# Mutating a nanobody against a DNA-binding phage protein

The target is a DNA-binding phage protein from Pseudomonadota, or possibly one domain of it. The site combines a largely hydrophobic helical surface with a strand near the C-terminus.

Target sequence: MTERVDQFLAVDLETGKAVLRNYINATIGFERLAEETGSLSKSLIRMLSPMGHPTASTLFSVLSTAQKAAGVHLAVAASR

Starting nanobody (VHH): QVQLVESGGGLVQAGGSLRLACIASGRTDSINVVAWFRQAPGKEREFVAAILWKFPIAYYGESVKGRFTISRDNAKNTVYLQMNRLKPEDTAVYFCAANVRGLRGIINPPNYDFWGQGTQVTVSS

Here is the predicted structure of the unmutated complex.
């Protein structure tokens, strides 16, 4: 489950950014995440915007931090 | 506008499995996310799991991660919750809920617009 999310995010970085942005908005929000990471919320928002170009490693690190903080785990779902 | 009907609850021994179903009808094209919540006597409603209606992404609460699996069957407008390795602590009324107004705060019950009637799950030791 968790391993499939990592592979899913790595295949298409635009999809990965959108998924992570939606996760953050759905759970803890960018302000809380910025506090947890020592970052500015505007910087995180910009990184995950269509104009941002984060590495896959950065996406996974941000996801890991967000899941710990929110206590909500992201997974790829079966849809049949 | 959207109606949700749960089924599949019941009594099961610890270590056992159950599969809940939530069948959606009405304006189902407006659904953004379907979630399961549970409520044990004397406790607040707890987020269990959620699945996006149009995207293959699911969310799990910490206490059920690795044991419960949420899925959907688009042809049947049905969301399933497969519950494995059940514990007495999982005993609760399980509710499905749908959000139609925007994806925000998926763990918060007030953000869900439509709710099912609930189905009892009892796990005996």
């Amino acid at each position: 489950m968790t391993e499939r999310v990592d592979q899913f995010l790595a295949v298409d970085l635009e999809t990965g950014k959108a998924v992570l942005r939606n996760y953050i908005n759905a759970t803890i929000g960018f302000e809380r995440l910025a506090e947890e990471t020592g970052s500015l919320s505007k910087s995180l928002i910009r990184m995950l915007s269509p104009m941002g170009h984060p590495t896959a490693s950065t996406l996974f690190s941000v996801l890991s931090t967000a899941q710990k903080a929110a206590g909500v785990h992201l997974a790829v779902a079966a849809s049949r | 506008q959207v109606q949700l009907v749960e089924s599949g609850g019941g009594l099961v021994q610890a270590g056992g499995s159950l599969r809940l179903a939530c069948i959606a009808s009405g304006r189902t094209d407006s659904i953004n996310v379907v979630a399961w919540f549970r409520q044990a006597p004397g406790k607040e409603r707890e987020f269990v799991a959620a699945i996006l209606w149009k995207f293959p992404i699911a969310y799990y609460g910490e206490s059920v991660k690795g044991r419960f699996t949420i899925s959907r069957d688009n042809a049947k407008n049905t969301v399933y919750l497969q519950m494995n390795r059940l514990k007495p602590e999982d005993t609760a009324v399980y509710f499905c809920a749908a959000n139609v107004r925007g994806l925000r705060g998926i763990i918060n019950p007030p953000n869900y617009d439509f709710w099912g009637q609930g189905t009892q799950v009892t796990v005996s030791s």

All structures and outcomes here are computed predictions, not laboratory measurements. Residues are numbered sequentially along each chain, not by an antibody scheme.

In the starting model, the binder's CDR2 and adjoining framework run alongside the target strand. Binder residues Pro56, Ala58, Tyr60 and Glu62 form backbone hydrogen bonds with target Ala77, Ala75, His73 and Gly71, respectively. The binder's Phe55, Ile57 and Tyr59 meet nonpolar and aromatic side chains, while CDR3 reaches target Ala26.

Each mutant is made from, and compared with, the template: the best design so far, initially the starting nanobody. All mutations are in the binder.

## 1. Gly105Asn

Gly105Asn, in CDR3, leaves predicted binding essentially unchanged. Asparagine keeps the backbone hydrogen bond that glycine makes with target Ala26, and its amide side chain finds no partner. The template stays as it is.

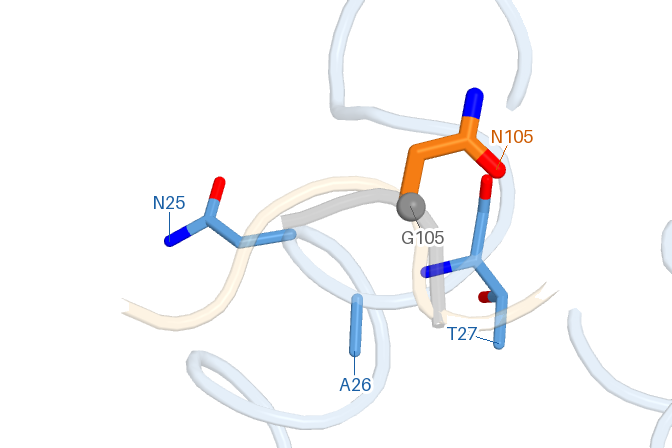
Gly105Asn beside target Asn25, Ala26 and Thr27, with the old residue in gray, the new side chain in orange and target residues in blue. Throughout, dashed lines are the polar contacts of just the one model drawn; the text goes by what most predictions agree on, which may be fewer bonds.

## 2. Ile57Met

The CDR2 mutant Ile57Met is predicted to bind about as well as the template and is not kept. Isoleucine rests against target Val19 and Leu74, and the longer methionine also reaches Phe8 and Val76. However, binder Phe55 loses its own contact with target Phe8, which may offset the gain.

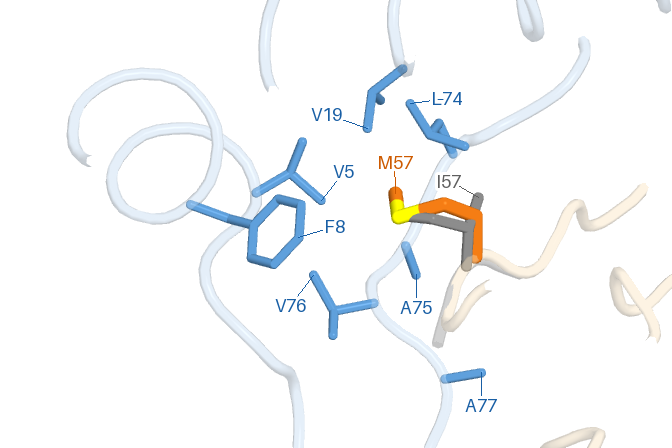
Ile57Met among target Phe8, Val19, Leu74 and Val76.

## 3. Gly105Ala

With Gly105Ala, expected affinity stays about level. Alanine only grazes target Asn25, Ala26 and Thr27, without glycine's backbone bond to Ala26, and binder Phe55 leaves target Phe8. Neither lost contact appears essential in this setting. Glycine is retained.

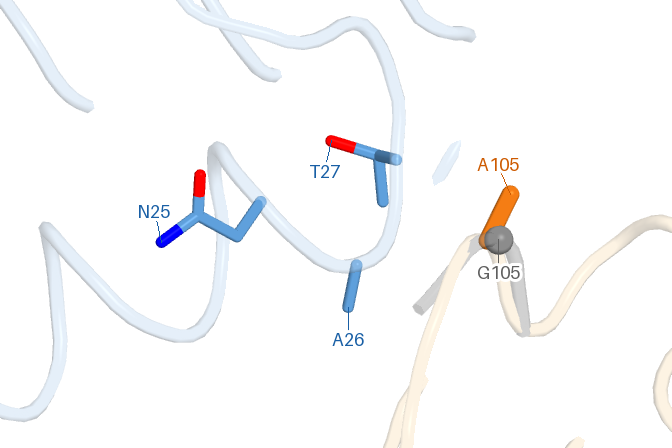
Gly105Ala next to target Asn25, Ala26 and Thr27.

## 4. Leu52Pro

Leu52Pro, in CDR2, is expected to enhance affinity and gives a new template. Neither residue makes steady contact with the target, yet the interface shifts. Binder Ile57, Tyr59 and Leu103 gain contacts with target Val76, Ala26 and Asn22, respectively. Binder Phe55 parts from target Phe8, and binder Arg72 loses its backbone bond to target Ala78. Because proline restricts backbone rotation, it may help indirectly by shaping the loop.

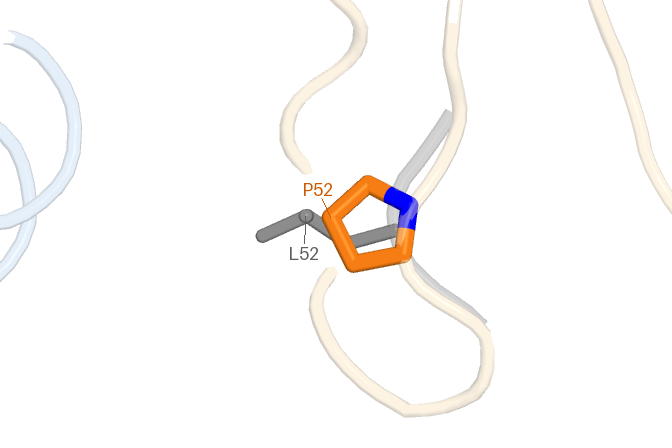
Leu52Pro, with no target residue near enough to be drawn.

## 5. Ile57Val

Predicted binding is about the same with Ile57Val, so the Leu52Pro template stands. In that template, isoleucine contacts target Phe8, Leu74 and Val76, whereas the shorter valine meets Val19 and Leu74. Binder Gly105 also loses a backbone bond to target Asn25, and binder Ile107 leaves target Thr27. A smaller hydrophobic side chain seems to serve about as well as isoleucine.

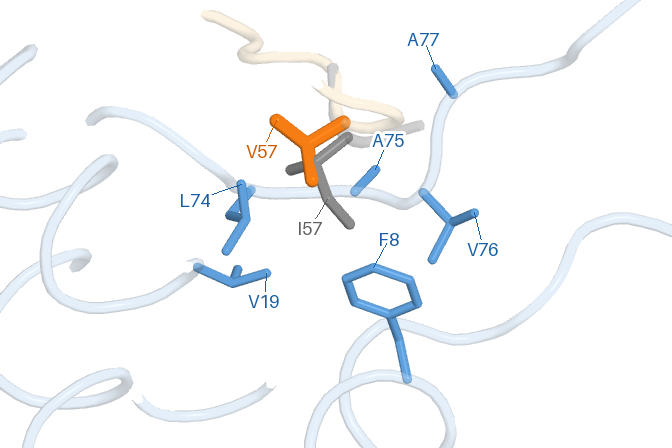
Ile57Val facing target Phe8, Val19, Leu74 and Val76.

## 6. Leu103Lys

Leu103Lys, in CDR3, is predicted to diminish binding and is dropped. Leucine lies against target Asn22, but lysine finds no lasting contact. Binder Arg104 settles against target Asn25, while binder Gly105 and Ile107 lose their links to target Asn25 and Thr27. The charged, flexible lysine probably prefers solvent, leaving the loop less well anchored.

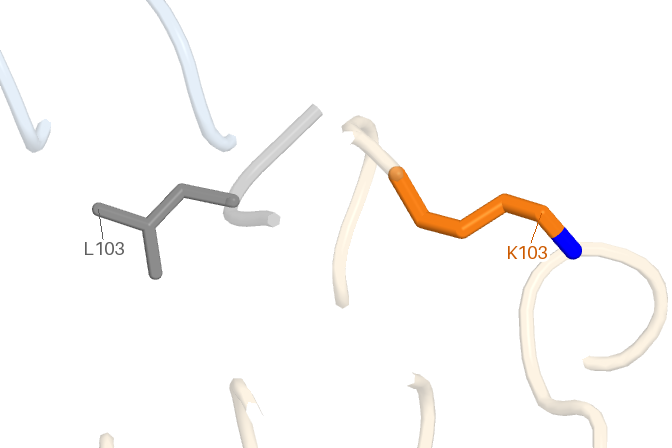
Leu103Lys, with the old binder laid onto the new pose and no target residue close enough to draw.

## 7. Ile107Pro

The CDR3 mutant Ile107Pro is predicted to bind far worse. Proline keeps isoleucine's contact with target Thr27 and adds target Val72, which binder Phe47 also reaches. Earlier in the loop, though, Leu103 leaves target Asn22 and Gly105 loses its backbone bond to target Asn25. Proline's rigid ring and missing amide hydrogen may distort CDR3. The template keeps isoleucine.

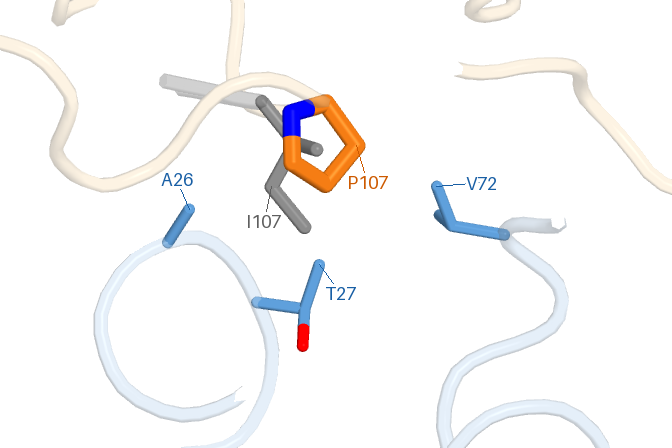
Ile107Pro near target Ala26, Thr27 and Val72.

## 8. Ile57Arg

Ile57Arg is expected to reduce affinity sharply and is discarded. The mutant cannot be placed reliably on the target, so its contacts are unknown. Isoleucine sits among target Phe8, Leu74 and Val76, and the likely difficulty is burying a charge where nothing can replace the water around it.

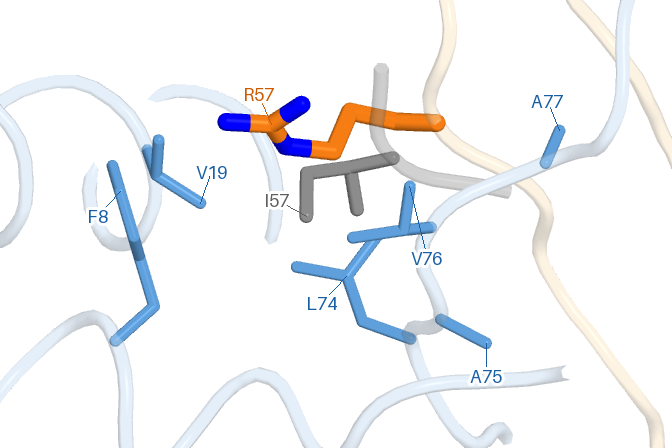
Ile57Arg with target Phe8, Val19, Leu74 and Val76.

## 9. Arg104Gly

Predicted binding is weaker with Arg104Gly, and arginine stays. Both residues merely brush target Asn25 and Ala26, but their CDR3 neighbors Leu103, Gly105 and Ile107 lose contacts with target Asn22, Asn25 and Thr27, respectively. Placing another glycine beside Gly105 plausibly makes the loop too mobile.

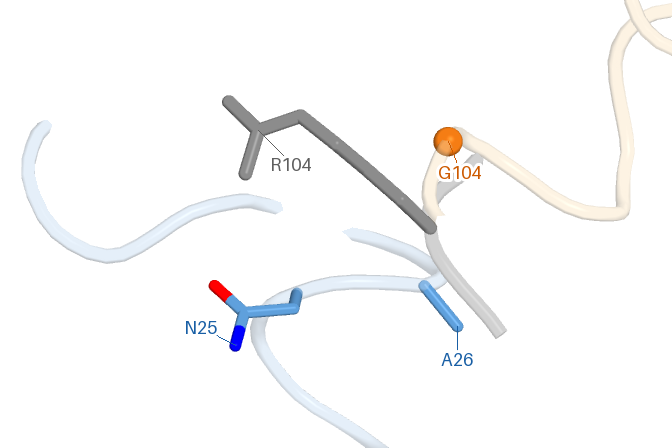
Arg104Gly beside target Asn25 and Ala26.

## 10. Phe55Tyr

Phe55Tyr, in CDR2, is predicted to boost binding. The ring still touches target Val19, and tyrosine now also rests against target Asn22 and hydrogen-bonds to it. In the framework, binder Phe47 gains contact with target Val72. An aromatic ring tipped with a hydroxyl seems well suited to this border between nonpolar and polar surface. The template becomes Leu52Pro/Phe55Tyr.

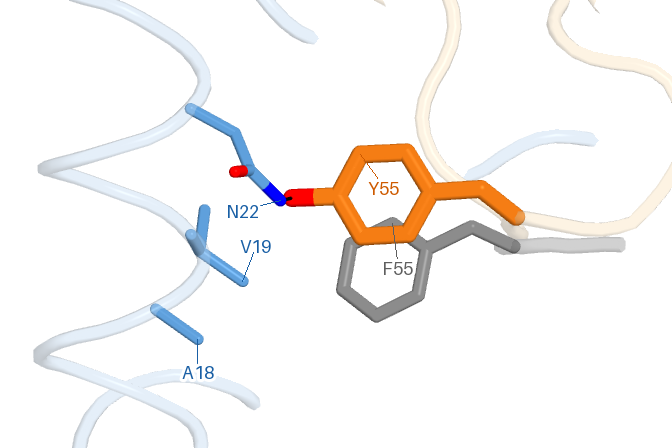
Phe55Tyr alongside target Ala18, Val19 and Asn22.

## 11. Ile107Trp

With Ile107Trp, predicted binding is greatly reduced. Isoleucine in the current template touches target Thr27 and Val72, while tryptophan keeps only Thr27. Binder Tyr59, Glu62 and Leu103 lose packing with target Ala26, Gly71 and Asn22, respectively. New contacts from binder Ile57 to target Val19 and from binder Gly105 to target Ala26 do not compensate. The bulky indole probably displaces its surroundings, and the mutation is not kept.

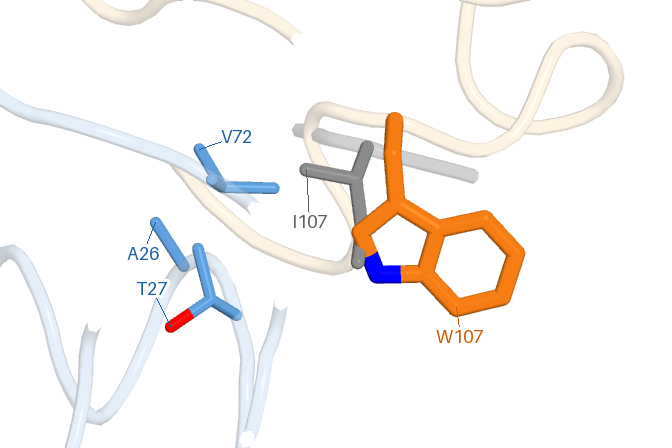
Ile107Trp near target Ala26, Thr27 and Val72.

## 12. Arg104Met

Arg104Met makes little difference to expected affinity, and the template is retained. Methionine lies against target Asn25, which arginine only skims. Taken with the glycine mutant, this suggests that the position benefits from a side chain but does not need a positive charge.

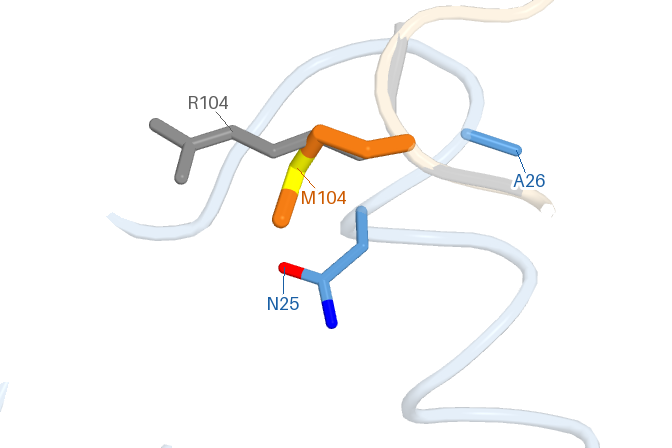
Arg104Met beside target Asn25 and Ala26.

## 13. Ile57Phe

Predicted binding is improved by Ile57Phe. Isoleucine here contacts target Phe8 and Leu74, and phenylalanine extends this to Val5, Val19 and Val76, although binder Glu62 loses packing with target His73. The ring appears to fill the hydrophobic space between helices and strand. Methionine reaches much of the same surface in an earlier template without a predicted gain, so rigidity or shape may matter too. The template becomes Leu52Pro/Phe55Tyr/Ile57Phe.

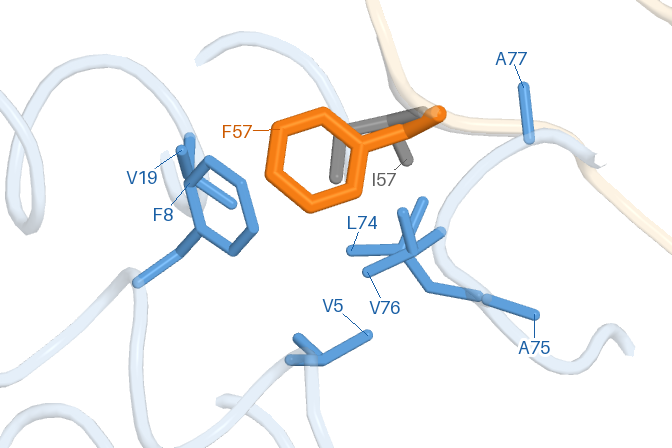
Ile57Phe among target Val5, Phe8, Val19, Leu74 and Val76.

## 14. Leu103Glu

Leu103Glu is predicted to diminish binding severely and is set aside. Glutamate gives up leucine's contact with target Asn22 and hardly reaches Ala26. Binder Gly105 gains a backbone bond to target Ala26, but binder Arg104 loses a hydrogen bond to target Asn25, and binder Glu62 and Ile107 lose packing with target Gly71 and Thr27. Since either charge fares poorly, the loss of leucine's nonpolar fit is a likely cause.

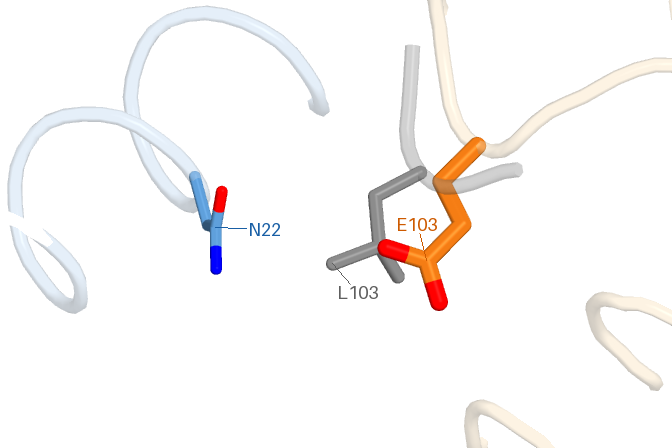
Leu103Glu next to target Asn22.

## 15. Phe57Thr

The Phe57Thr mutant is predicted to bind worse, so phenylalanine remains. Threonine holds target Val19 and Leu74 but misses Val5, Phe8 and Val76. Other contacts rearrange: for example, binder Tyr60 gains packing with target His73, while binder Glu62 loses its backbone bond to target Gly71. A small, partly polar side chain presumably leaves the hydrophobic space underfilled.

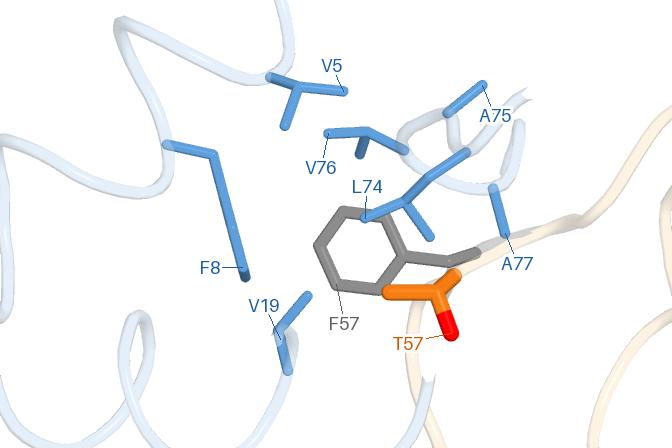
Phe57Thr among target Val5, Phe8, Val19, Leu74 and Val76.

## 16. Leu103Phe

Leu103Phe is expected to reduce affinity and is not adopted. The ring lies on target Ala26 instead of Asn22. The backbone bond of binder Gly105 moves from target Asn25 to Ala26, binder Arg104 loses its hydrogen bond to target Asn25, and binder Glu62 loses packing with target Gly71. Hydrophobicity alone seems insufficient here, and leucine's size and shape probably count as well.

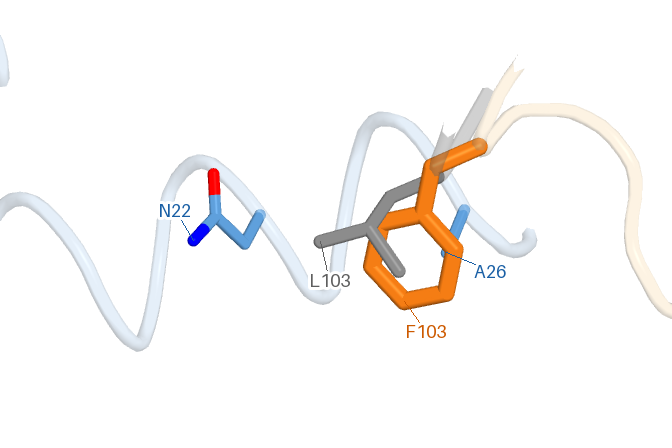
Leu103Phe with target Asn22 and Ala26.

## 17. Ala58Tyr

Predicted binding is weaker with Ala58Tyr, in CDR2, and alanine is kept. Both residues form a backbone hydrogen bond with target Ala75 and touch target Ala77. The larger side chain adds no interaction, but the contacts do not explain the decline.

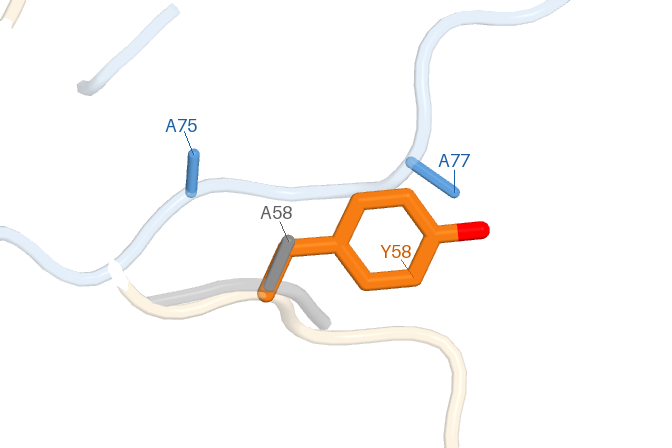
Ala58Tyr beside target Ala75 and Ala77.

## 18. Pro56Gly

The CDR2 mutant Pro56Gly is predicted to bind much worse. Glycine loses proline's backbone bond to target Ala77, and binder Tyr55 and Leu103 both disengage from target Asn22. Binder Phe57, Tyr59 and Glu62 pick up contacts with target Ala75, Thr27 and His73, respectively, suggesting a shifted fit. Proline probably holds the loop in shape for pairing with the strand, and it stays in the template.

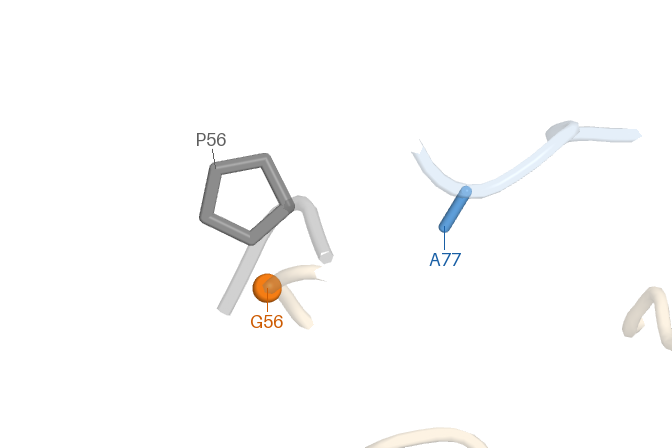
Pro56Gly next to target Ala77.

## 19. Tyr59Lys

Tyr59Lys, also in CDR2, is expected to reduce affinity greatly and is rejected. Tyrosine spans target Tyr23 and Ala26 on the helix and Val72 and Leu74 on the strand. The lysine mutant yields no dependable model of the complex. A slender, charged side chain is probably a poor replacement for a broad ring on this surface.

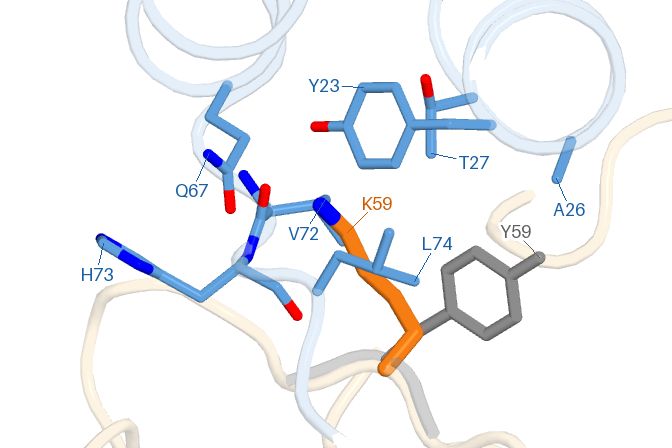
Tyr59Lys laid onto the template's pose, near target Tyr23, Ala26, Val72 and Leu74.

## The final design

The best design is Leu52Pro/Phe55Tyr/Ile57Phe. It is predicted to bind far better than the starting nanobody, and its interface is modelled with confidence.

Final sequence: QVQLVESGGGLVQAGGSLRLACIASGRTDSINVVAWFRQAPGKEREFVAAIPWKYPFAYYGESVKGRFTISRDNAKNTVYLQMNRLKPEDTAVYFCAANVRGLRGIINPPNYDFWGQGTQVTVSS

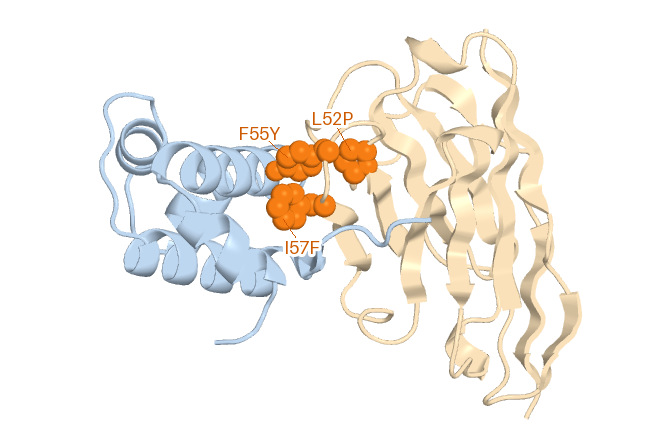
The whole final complex, with the target in pale blue, the binder in pale orange and the side chains that differ from the start as orange spheres.

## What the target wants from a binder

The predictions favor a binder that pairs its backbone with the target strand through Pro56, Ala58, Tyr60 and Glu62, and covers the neighboring hydrophobic surface with aromatic rings. Binder Phe57 reaches target Val5, Phe8, Val19, Leu74 and Val76, while binder Tyr59 bridges helix and strand. At the polar edge, binder Tyr55 adds a hydrogen bond to target Asn22. Prolines at binder positions 52 and 56 are favored, probably because they shape CDR2.

In CDR3, the predictions favor medium-sized aliphatic side chains, with Leu103 against target Asn22 and Ile107 against target Thr27. Binder position 104 accepts arginine or methionine, and position 105 tolerates alanine or asparagine, at least in the starting design.

They disfavor charged side chains at binder positions 57, 59 and 103, threonine in place of Phe57, and bulky rings at 58, 103 and 107. Changes in backbone freedom depend on location: proline is predicted to help at 52 but to harm binding at 107, and glycine is disfavored at both 56 and 104.